Engineer: This site on the Paenibacillus phage portal protein sets a partly nonpolar helix beside strands studded with acids and lysines. How does one antibody Fv suit both surfaces?

The target is: MATTDDGRPKKTATYAEYLVQTALKILNTERFQYVVYDADIGVERSEWANWEDVEIKRDIEEALTAHAEISQAEVLSMERDGQNMYLKIKLTGLAGEAELKEAIEL

The starting Fv is: VH: EVQLVQSGAEVKKPGESLKISCKGSGYTFTAYSIGWVRQMPGKGLEWMGIINPYTGFTRYSPSFQGQVTISADKSITTAYLQWSSLKASDTAMYYCARNDQVTHGGFDHWGQGTLVTVSS VL: DIVMTQTPLSSPVTLGQPASISCRSSQSLVDSDGDNDLYWLQQRPGQPPRLLIYEASNRYSGVPDRFSGSGAGTDFTLKISRVEAEDVGVYYCMQNFRMRFTFGGGTKVEIK

This is the structural model for those sequences.
């Protein structure tokens, strides 16, 4: 992880990269997969195929904002195309913002 | 400084395999997707496909689906474009480009290109 | 796929005069967020492309202010207010919908 000497993330572009990397890690962690994992870490991605868009949005936003560095997460768009779901997520952190555009196979 | 450095020019015969590389540096490699773009001699740009190096997700242009393989090795910050059997019509310049999915989108940094020549 | 149509194919311009390049998409490039997923690239002779304009109207870092983008939906324009010798090259519009990219056919800007 990239941080400044005082423990804060680096300048805006580097900070945005840190937010995206953190978000990708959370979104690719299956919640409850192993008993040794923190129960609040990750998303219930294995269930998303059976959920409505609003439930998936909530799971994403709650999982992301559980991280101390992410103060706000907003799923700006969620579009399905076959077995893929295309997400646009606005991430607001302590020192800056980022957008994450990602494709997820359901 | 963000850099995408591609492997050197290739001269091949039809039917041979080829794997060309694109090494990223100066940024968090796994935070950005890498696209591959073909430019045939004297022609415009054609998108071939894209890979997210963190997830491994790939998407191909319909024109290139099944014609090439795109991959990445995040441990050495490198993306690859690969043919199992080259054709003379594969003669072209090939670019890798970083997709800025972190802020505004768009291919904001490009490799220098790899010229592939396929001839009998 | 979204088809991107550029006009003109070639734009010979006298040094110091303006150039204008049109790009039309086969469907709206406005996403559900209101952003136009339209980008302009410049390719100078013998060089890789470079990003000029993102999201229809925003100049990328280091791009001179003589370049400006405008338009929305399906119709977009790139303008060069005063063409310089270094502006010779081919200009492409590009769309980025669902991580699927389509380029326009390109417009060659040259000094006459």
């Amino acid at each position: 992880m990239a941080t400044t000497d005082d423990g804060r993330p680096k300048k805006t572009a580097t900070y945005a990269e840190y937010l995206v990397q953190t978000a990708l890690k959370i979104l690719n962690t299956e919640r409850f997969q192993y008993v040794v994992y923190d129960a609040d870490i990750g998303v219930e991605r294995s269930e998303w195929a059976n959920w409505e868009d609003v439930e998936i949005k909530r799971d994403i936003e709650e999982a992301l904002t559980a991280h101390a560095e992410i103060s706000q997460a907003e799923v700006l768009s969620m579009e399905r195309d076959g077995q893929n779901m295309y997400l646009k997520i606005k991430l607001t952190g302590l020192a800056g913002e980022a957008e994450l555009k990602e494709a997820i196979e359901l | 400084e963000v850099q995408l450095v591609q492997s050197g020019a290739e001269v091949k015969k039809p039917g041979e395999s080829l794997k060309i590389s694109c090494k990223g540096s100066g940024y968090t490699f796994t935070a950005y997707s890498i696209g591959w773009v073909r430019q045939m001699p004297g022609k415009g740009l054609e998108w071939m496909g894209i890979i997210n190096p963190y997830t491994g997700f790939t998407r191909y242009s319909p024109s290139f689906q099944g014609q090439v393989t795109i991959s990445a090795d995040k441990s050495i910050t490198t993306a690859y474009l690969q043919w199992s059997s080259l054709k003379a019509s594969d003669t072209a310049m090939y670019y890798c480009a970083r997709n800025d999915q972190v802020t505004h989108g768009g291919f904001d940094h490009w490799g220098q290109g790899t010229l592939v020549t396929v001839s009998s | 796929d979204i088809v991107m149509t550029q006009t003109p194919l070639s734009s010979p311009v006298t040094l110091g005069q303006p150039a204008s390049i049109s790009c039309r998409s086969s469907q709206s490039l406005v996403d559900s967020d209101g952003d136009n997923d339209l980008y302009w690239l410049q390719q100078r002779p013998g060089q890789p492309p470079r990003l000029l304009i993102y999201e229809a109207s925003n100049r990328y870092s280091g791009v001179p202010d003589r370049f400006s983008g405008s338009g929305a939906g399906t119709d977009f324009t790139l303008k060069i207010s005063r063409v310089e010798a270094e502006d010779v090259g081919v200009y492409y519009c590009m769309q980025n919908f669902r991580m699927r990219f389509t380029f326009g056919g390109g417009t060659k800007v040259e000094i006459k």

Analyst: All structures and binding outcomes here are computed, not measured. Numbering is sequential along each chain. Binder residues carry VH or VL, and the rest are the target's. Each round is compared with the reference, the best design so far.

Engineer: Take VH N99Y, in CDR-H3, where the asparagine has no steady target contact. True or false: it favors binding.

Analyst: False; predicted binding is about the same, and the reference stays. The tyrosine only grazes K101, and a new backbone hydrogen bond from VH T103 to that lysine brings no evident benefit.

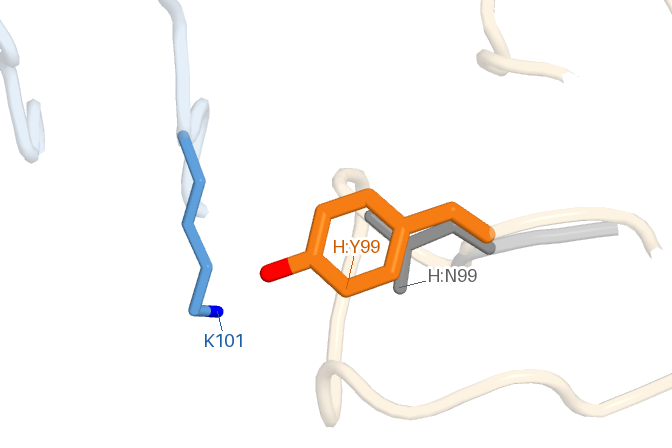
VH N99Y near K101, with the old side chain gray, the new one orange and the target blue. Only one of the repeated predictions is pictured each time, with dashes for its possible hydrogen bonds; the text goes by what most predictions agree on, which may be fewer bonds.

Engineer: Consider VH V102R with VL D33Y and VL Y39W. The CDR-H3 valine rests on helix residues A16 and V20 and pairs its backbone with E99. In CDR-L1, the aspartate touches L76 and forms a salt bridge with K88 near E99, while the tyrosine brushes K101. Where does this variant land?

Analyst: Far below the reference, by prediction. No reliable pose emerges, and the blame cannot be divided among the edits.

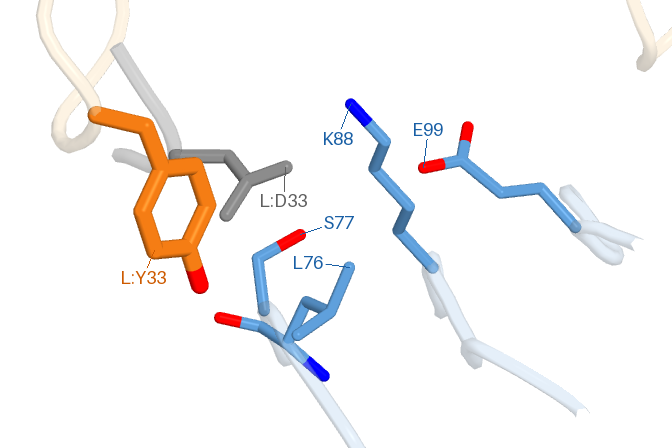
VL D33Y, laid onto the earlier pose, with target L76, S77, K88 and E99.

Engineer: Now VH T55S, VH N99Y and VH T103F. The CDR-H2 threonine skims N28 and E102, the asparagine has no steady partner, and the CDR-H3 threonine skims A16 and E99. A better binder or a worse one?

Analyst: A better one, as modelled, and it becomes the reference. The serine and tyrosine make only light contacts, while VH F103 lies against A13 and A16 and makes a backbone hydrogen bond to K101. Covering those alanines plausibly helps, though no edit is isolated as the cause.

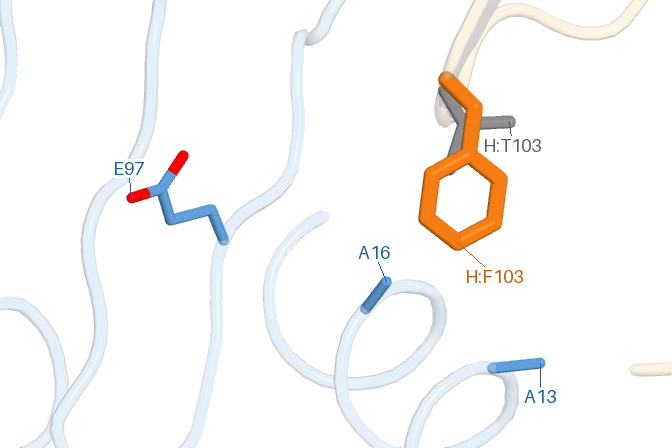
VH T103F with target A13, A16 and E97.

Engineer: VL D33G removes the aspartate that touches L76, pairs with K88 and sits near E99. Does it bind more or less avidly?

Analyst: More avidly, the prediction says, so the glycine is carried forward. It just brushes L76 and S77, and VL M99 shifts from E102 to Y86. Relief from crowding and from repulsion by E99 may outweigh the lost salt bridge.

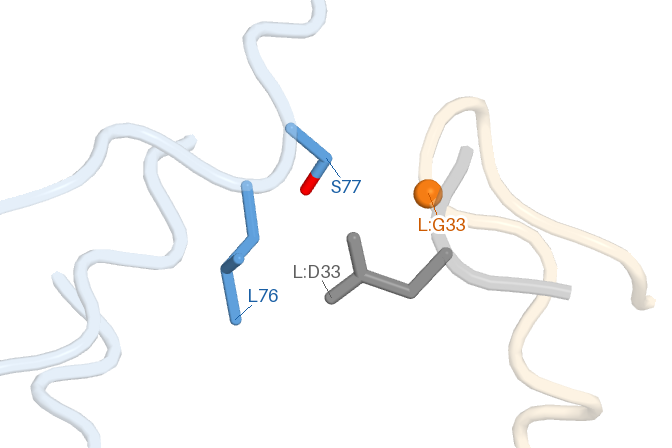
VL D33G, with the old binder laid onto the new pose, beside target L76 and S77.

Engineer: VH Q101F replaces a CDR-H3 glutamine that lies against target K101 and hydrogen-bonds to it, backbone to backbone. True or false: this favors binding.

Analyst: False; it is predicted to disfavor binding strongly. There is no dependable pose, but a rigid ring may not fit where the loop meets the strand.

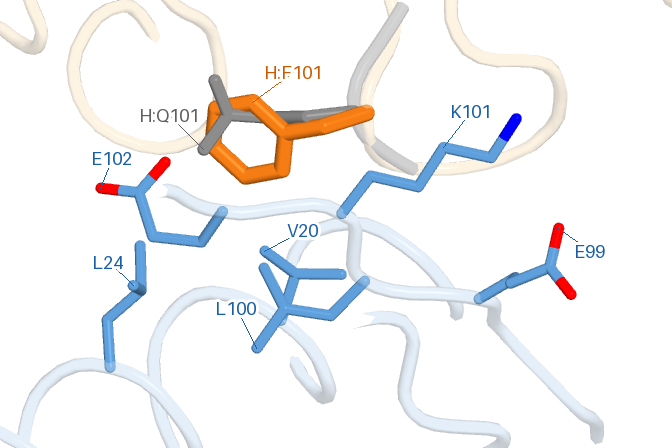
VH Q101F with target V20, L24 and E99 through E102.

Engineer: Next come VH A31G, VH S55V and VH V102Q together. The CDR-H1 alanine contacts E17, the serine grazes N28 and E102, and the valine sits on A16 and V20. Where does that land?

Analyst: Its computed standing is far below the reference, with no trustworthy pose. A polar glutamine on the nonpolar patch is one suspect, but the other edits could contribute.

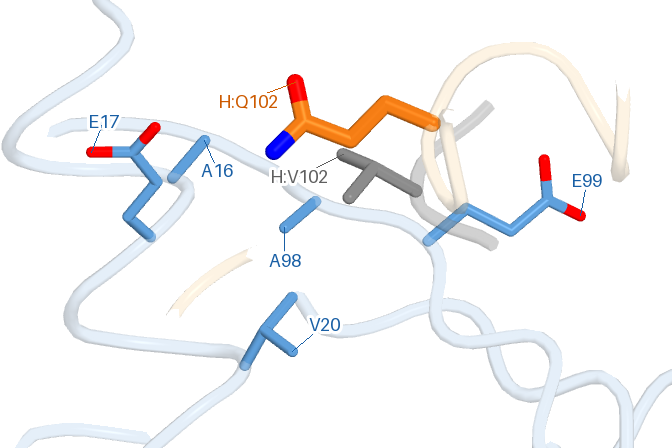
VH V102Q with target A16, E17, V20, A98 and E99.

Engineer: VH F103I changes the residue that covers A16 and makes a backbone hydrogen bond to K101. Better or worse?

Analyst: A far worse predicted binder. Isoleucine loses both contacts and scarcely reaches E99, although VL E55 gains a salt bridge with K101 and VL M99 regains E102. The ring's shape and reach probably matter beyond its hydrophobicity.

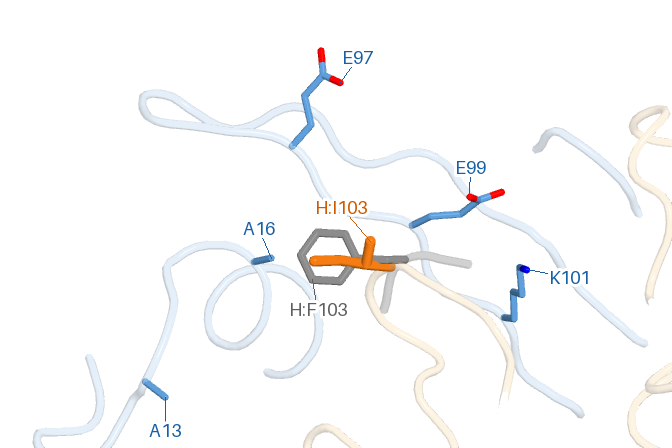
VH F103I with target A13, A16, E97, E99 and K101.

Engineer: VH Y54Q removes a CDR-H2 ring lying along helix residues L24, K25 and N28. Is binding more or less avid?

Analyst: About equally avid in the prediction, so the reference stands. Glutamine keeps only L24, and VL M99 picks up E102. The ring's wider contact seems to add little.

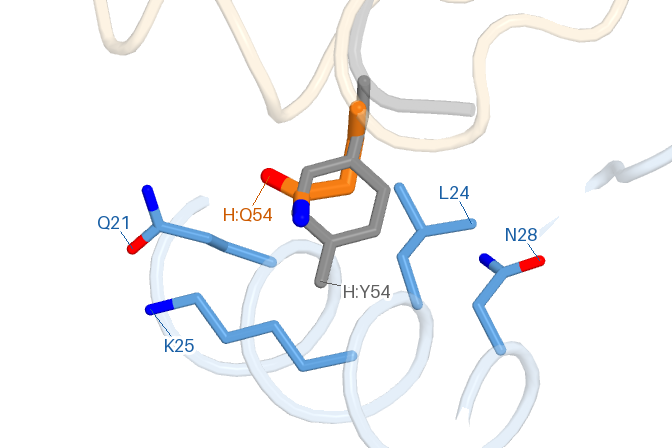
VH Y54Q with target Q21, L24, K25 and N28.

Engineer: VL S32E replaces a CDR-L1 serine that hydrogen-bonds to E79 through both backbone and side chain. True or false: binding benefits.

Analyst: False; modelled binding suffers. Glutamate keeps the backbone bond, forms a salt bridge with K57, touches S77 and bonds to the M78 backbone. Trading the hydroxyl's bond for another acid near E79 may cost more than these contacts return.

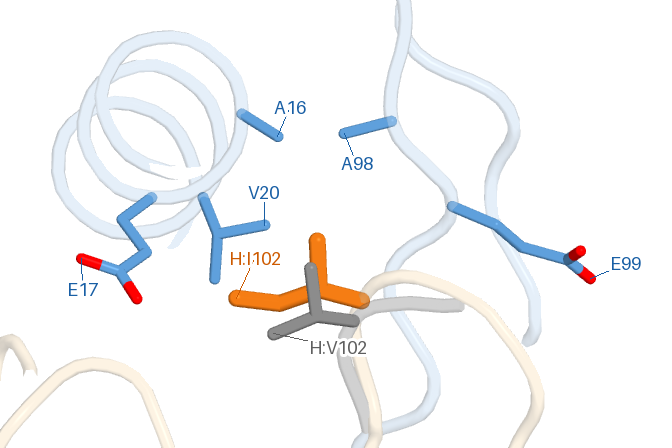
VH V102I with target A16, E17, V20, A98 and E99.

Engineer: That edit, VH V102I, comes just before VL S32E in the series and uses the same reference. It adds one carbon to the valine that sits on A16 and V20 and pairs with the E99 backbone. Where does it land?

Analyst: Far below the reference in predicted binding. Isoleucine keeps those contacts and adds E17, so the contacts do not explain the drop. The space may be too tight for anything larger than valine.

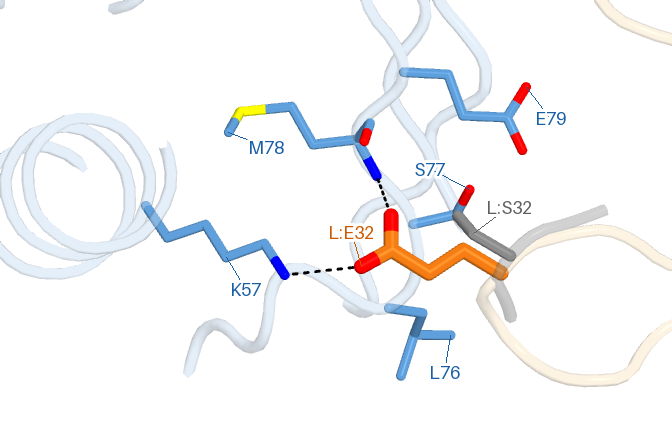
VL S32E with target K57 and L76 through E79.

Engineer: VL D31L replaces a CDR-L1 aspartate that forms a salt bridge with K88. A better binder or a worse one?

Analyst: Worse, as computed. Leucine only skims E79 and K88, and VH R59 no longer rests against Y86. This position probably needs its charge to engage the lysine.

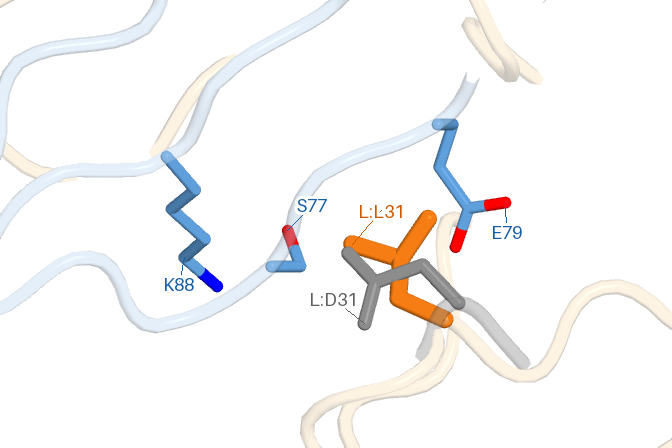
VL D31L with target S77, E79 and K88.

Engineer: VL G33L puts a side chain where glycine just brushes L76 and S77. Does it bind more or less avidly?

Analyst: Far less avidly, by prediction. Leucine settles against L76, but VL D35 loses its salt bridge with K88, and both it and VL E55 are no longer close to E99. Bulk here likely displaces the loop, which fits glycine also outdoing aspartate.

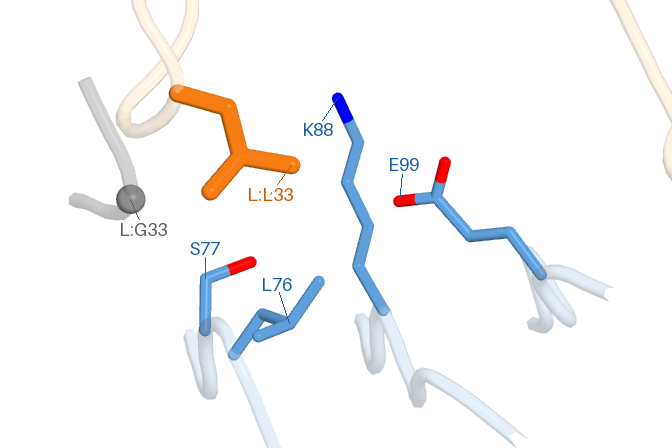
VL G33L with target L76, S77, K88 and E99.

Engineer: VL F97R changes a CDR-L3 phenylalanine with no lasting target contact. True or false: it favors binding.

Analyst: True, as predicted, and this becomes the reference. Arginine forms a salt bridge with E79, while VL S32 moves its side-chain hydrogen bond from E79 to S77. The likely gain is a complementary charge at a previously idle position.

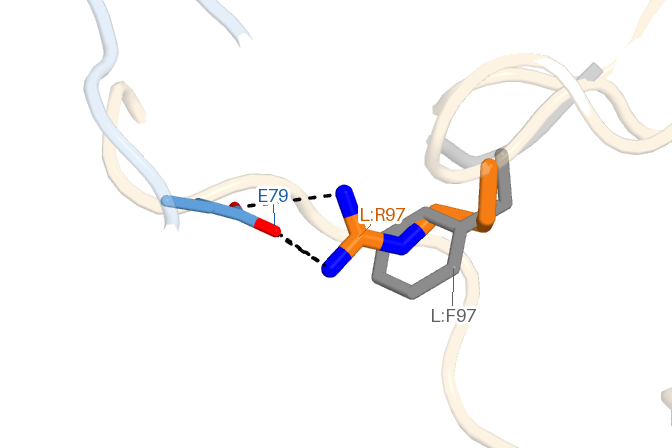
VL F97R with target E79.

Engineer: VH Q101E charges the glutamine that now lies against target K101 and hydrogen-bonds to its backbone and to E102. Where does it land?

Analyst: Below the reference, in the prediction. Backbone pairing survives, but the side-chain hydrogen bonds go and the acid sits against E102. Losing the amide donor and adding repulsion is the probable cost.

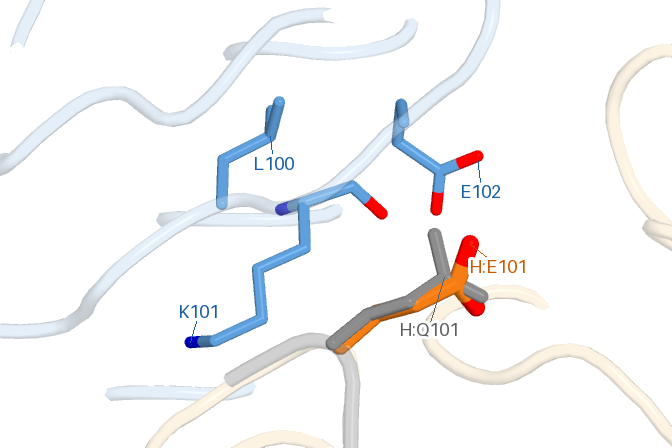
VH Q101E with target L100, K101 and E102.

Engineer: VH V102Y puts a ring in place of the valine on A16 and V20. Better or worse?

Analyst: A far worse binder is expected, and no credible pose appears. Like every replacement tried there, tyrosine is larger than valine, which again suggests limited room.

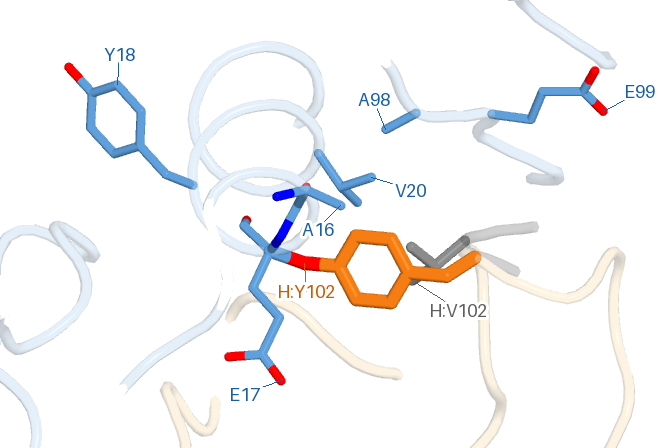
VH V102Y with target A16, E17, Y18, V20, A98 and E99.

Engineer: Which design is best overall?

Analyst: The one carrying VH T55S, VH N99Y, VH T103F, VL D33G and VL F97R. It is predicted to bind far better than the start, with a confidently modelled interface.

Its sequence is: VH: EVQLVQSGAEVKKPGESLKISCKGSGYTFTAYSIGWVRQMPGKGLEWMGIINPYSGFTRYSPSFQGQVTISADKSITTAYLQWSSLKASDTAMYYCARYDQVFHGGFDHWGQGTLVTVSS VL: DIVMTQTPLSSPVTLGQPASISCRSSQSLVDSGGDNDLYWLQQRPGQPPRLLIYEASNRYSGVPDRFSGSGAGTDFTLKISRVEAEDVGVYYCMQNRRMRFTFGGGTKVEIK

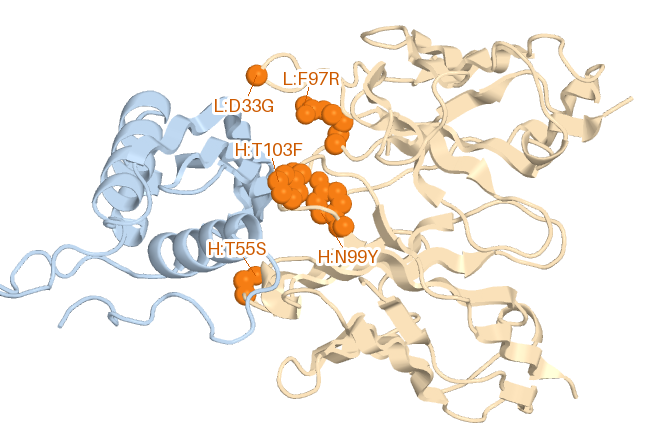
The final complex, with the target pale blue, the binder pale orange and side chains that differ from the start as orange spheres.

Engineer: What does this target want from a binder?

Analyst: The predictions favor a CDR-H3 that bonds to the strand at E99 and K101 while covering the helix at A16 and V20. That means an amide at VH 101, valine at VH 102 and an aromatic ring at VH 103. They also favor matched charges, with aspartate at VL 31 for K88 and arginine at VL 97 for E79, alongside serine at VL 32 and glycine at VL 33. VH 54 accepts tyrosine or glutamine.

They disfavor added bulk at VH 102 or VL 33, a ring at VH 101, and acids at VH 101 or VL 32, next to the target's own glutamates.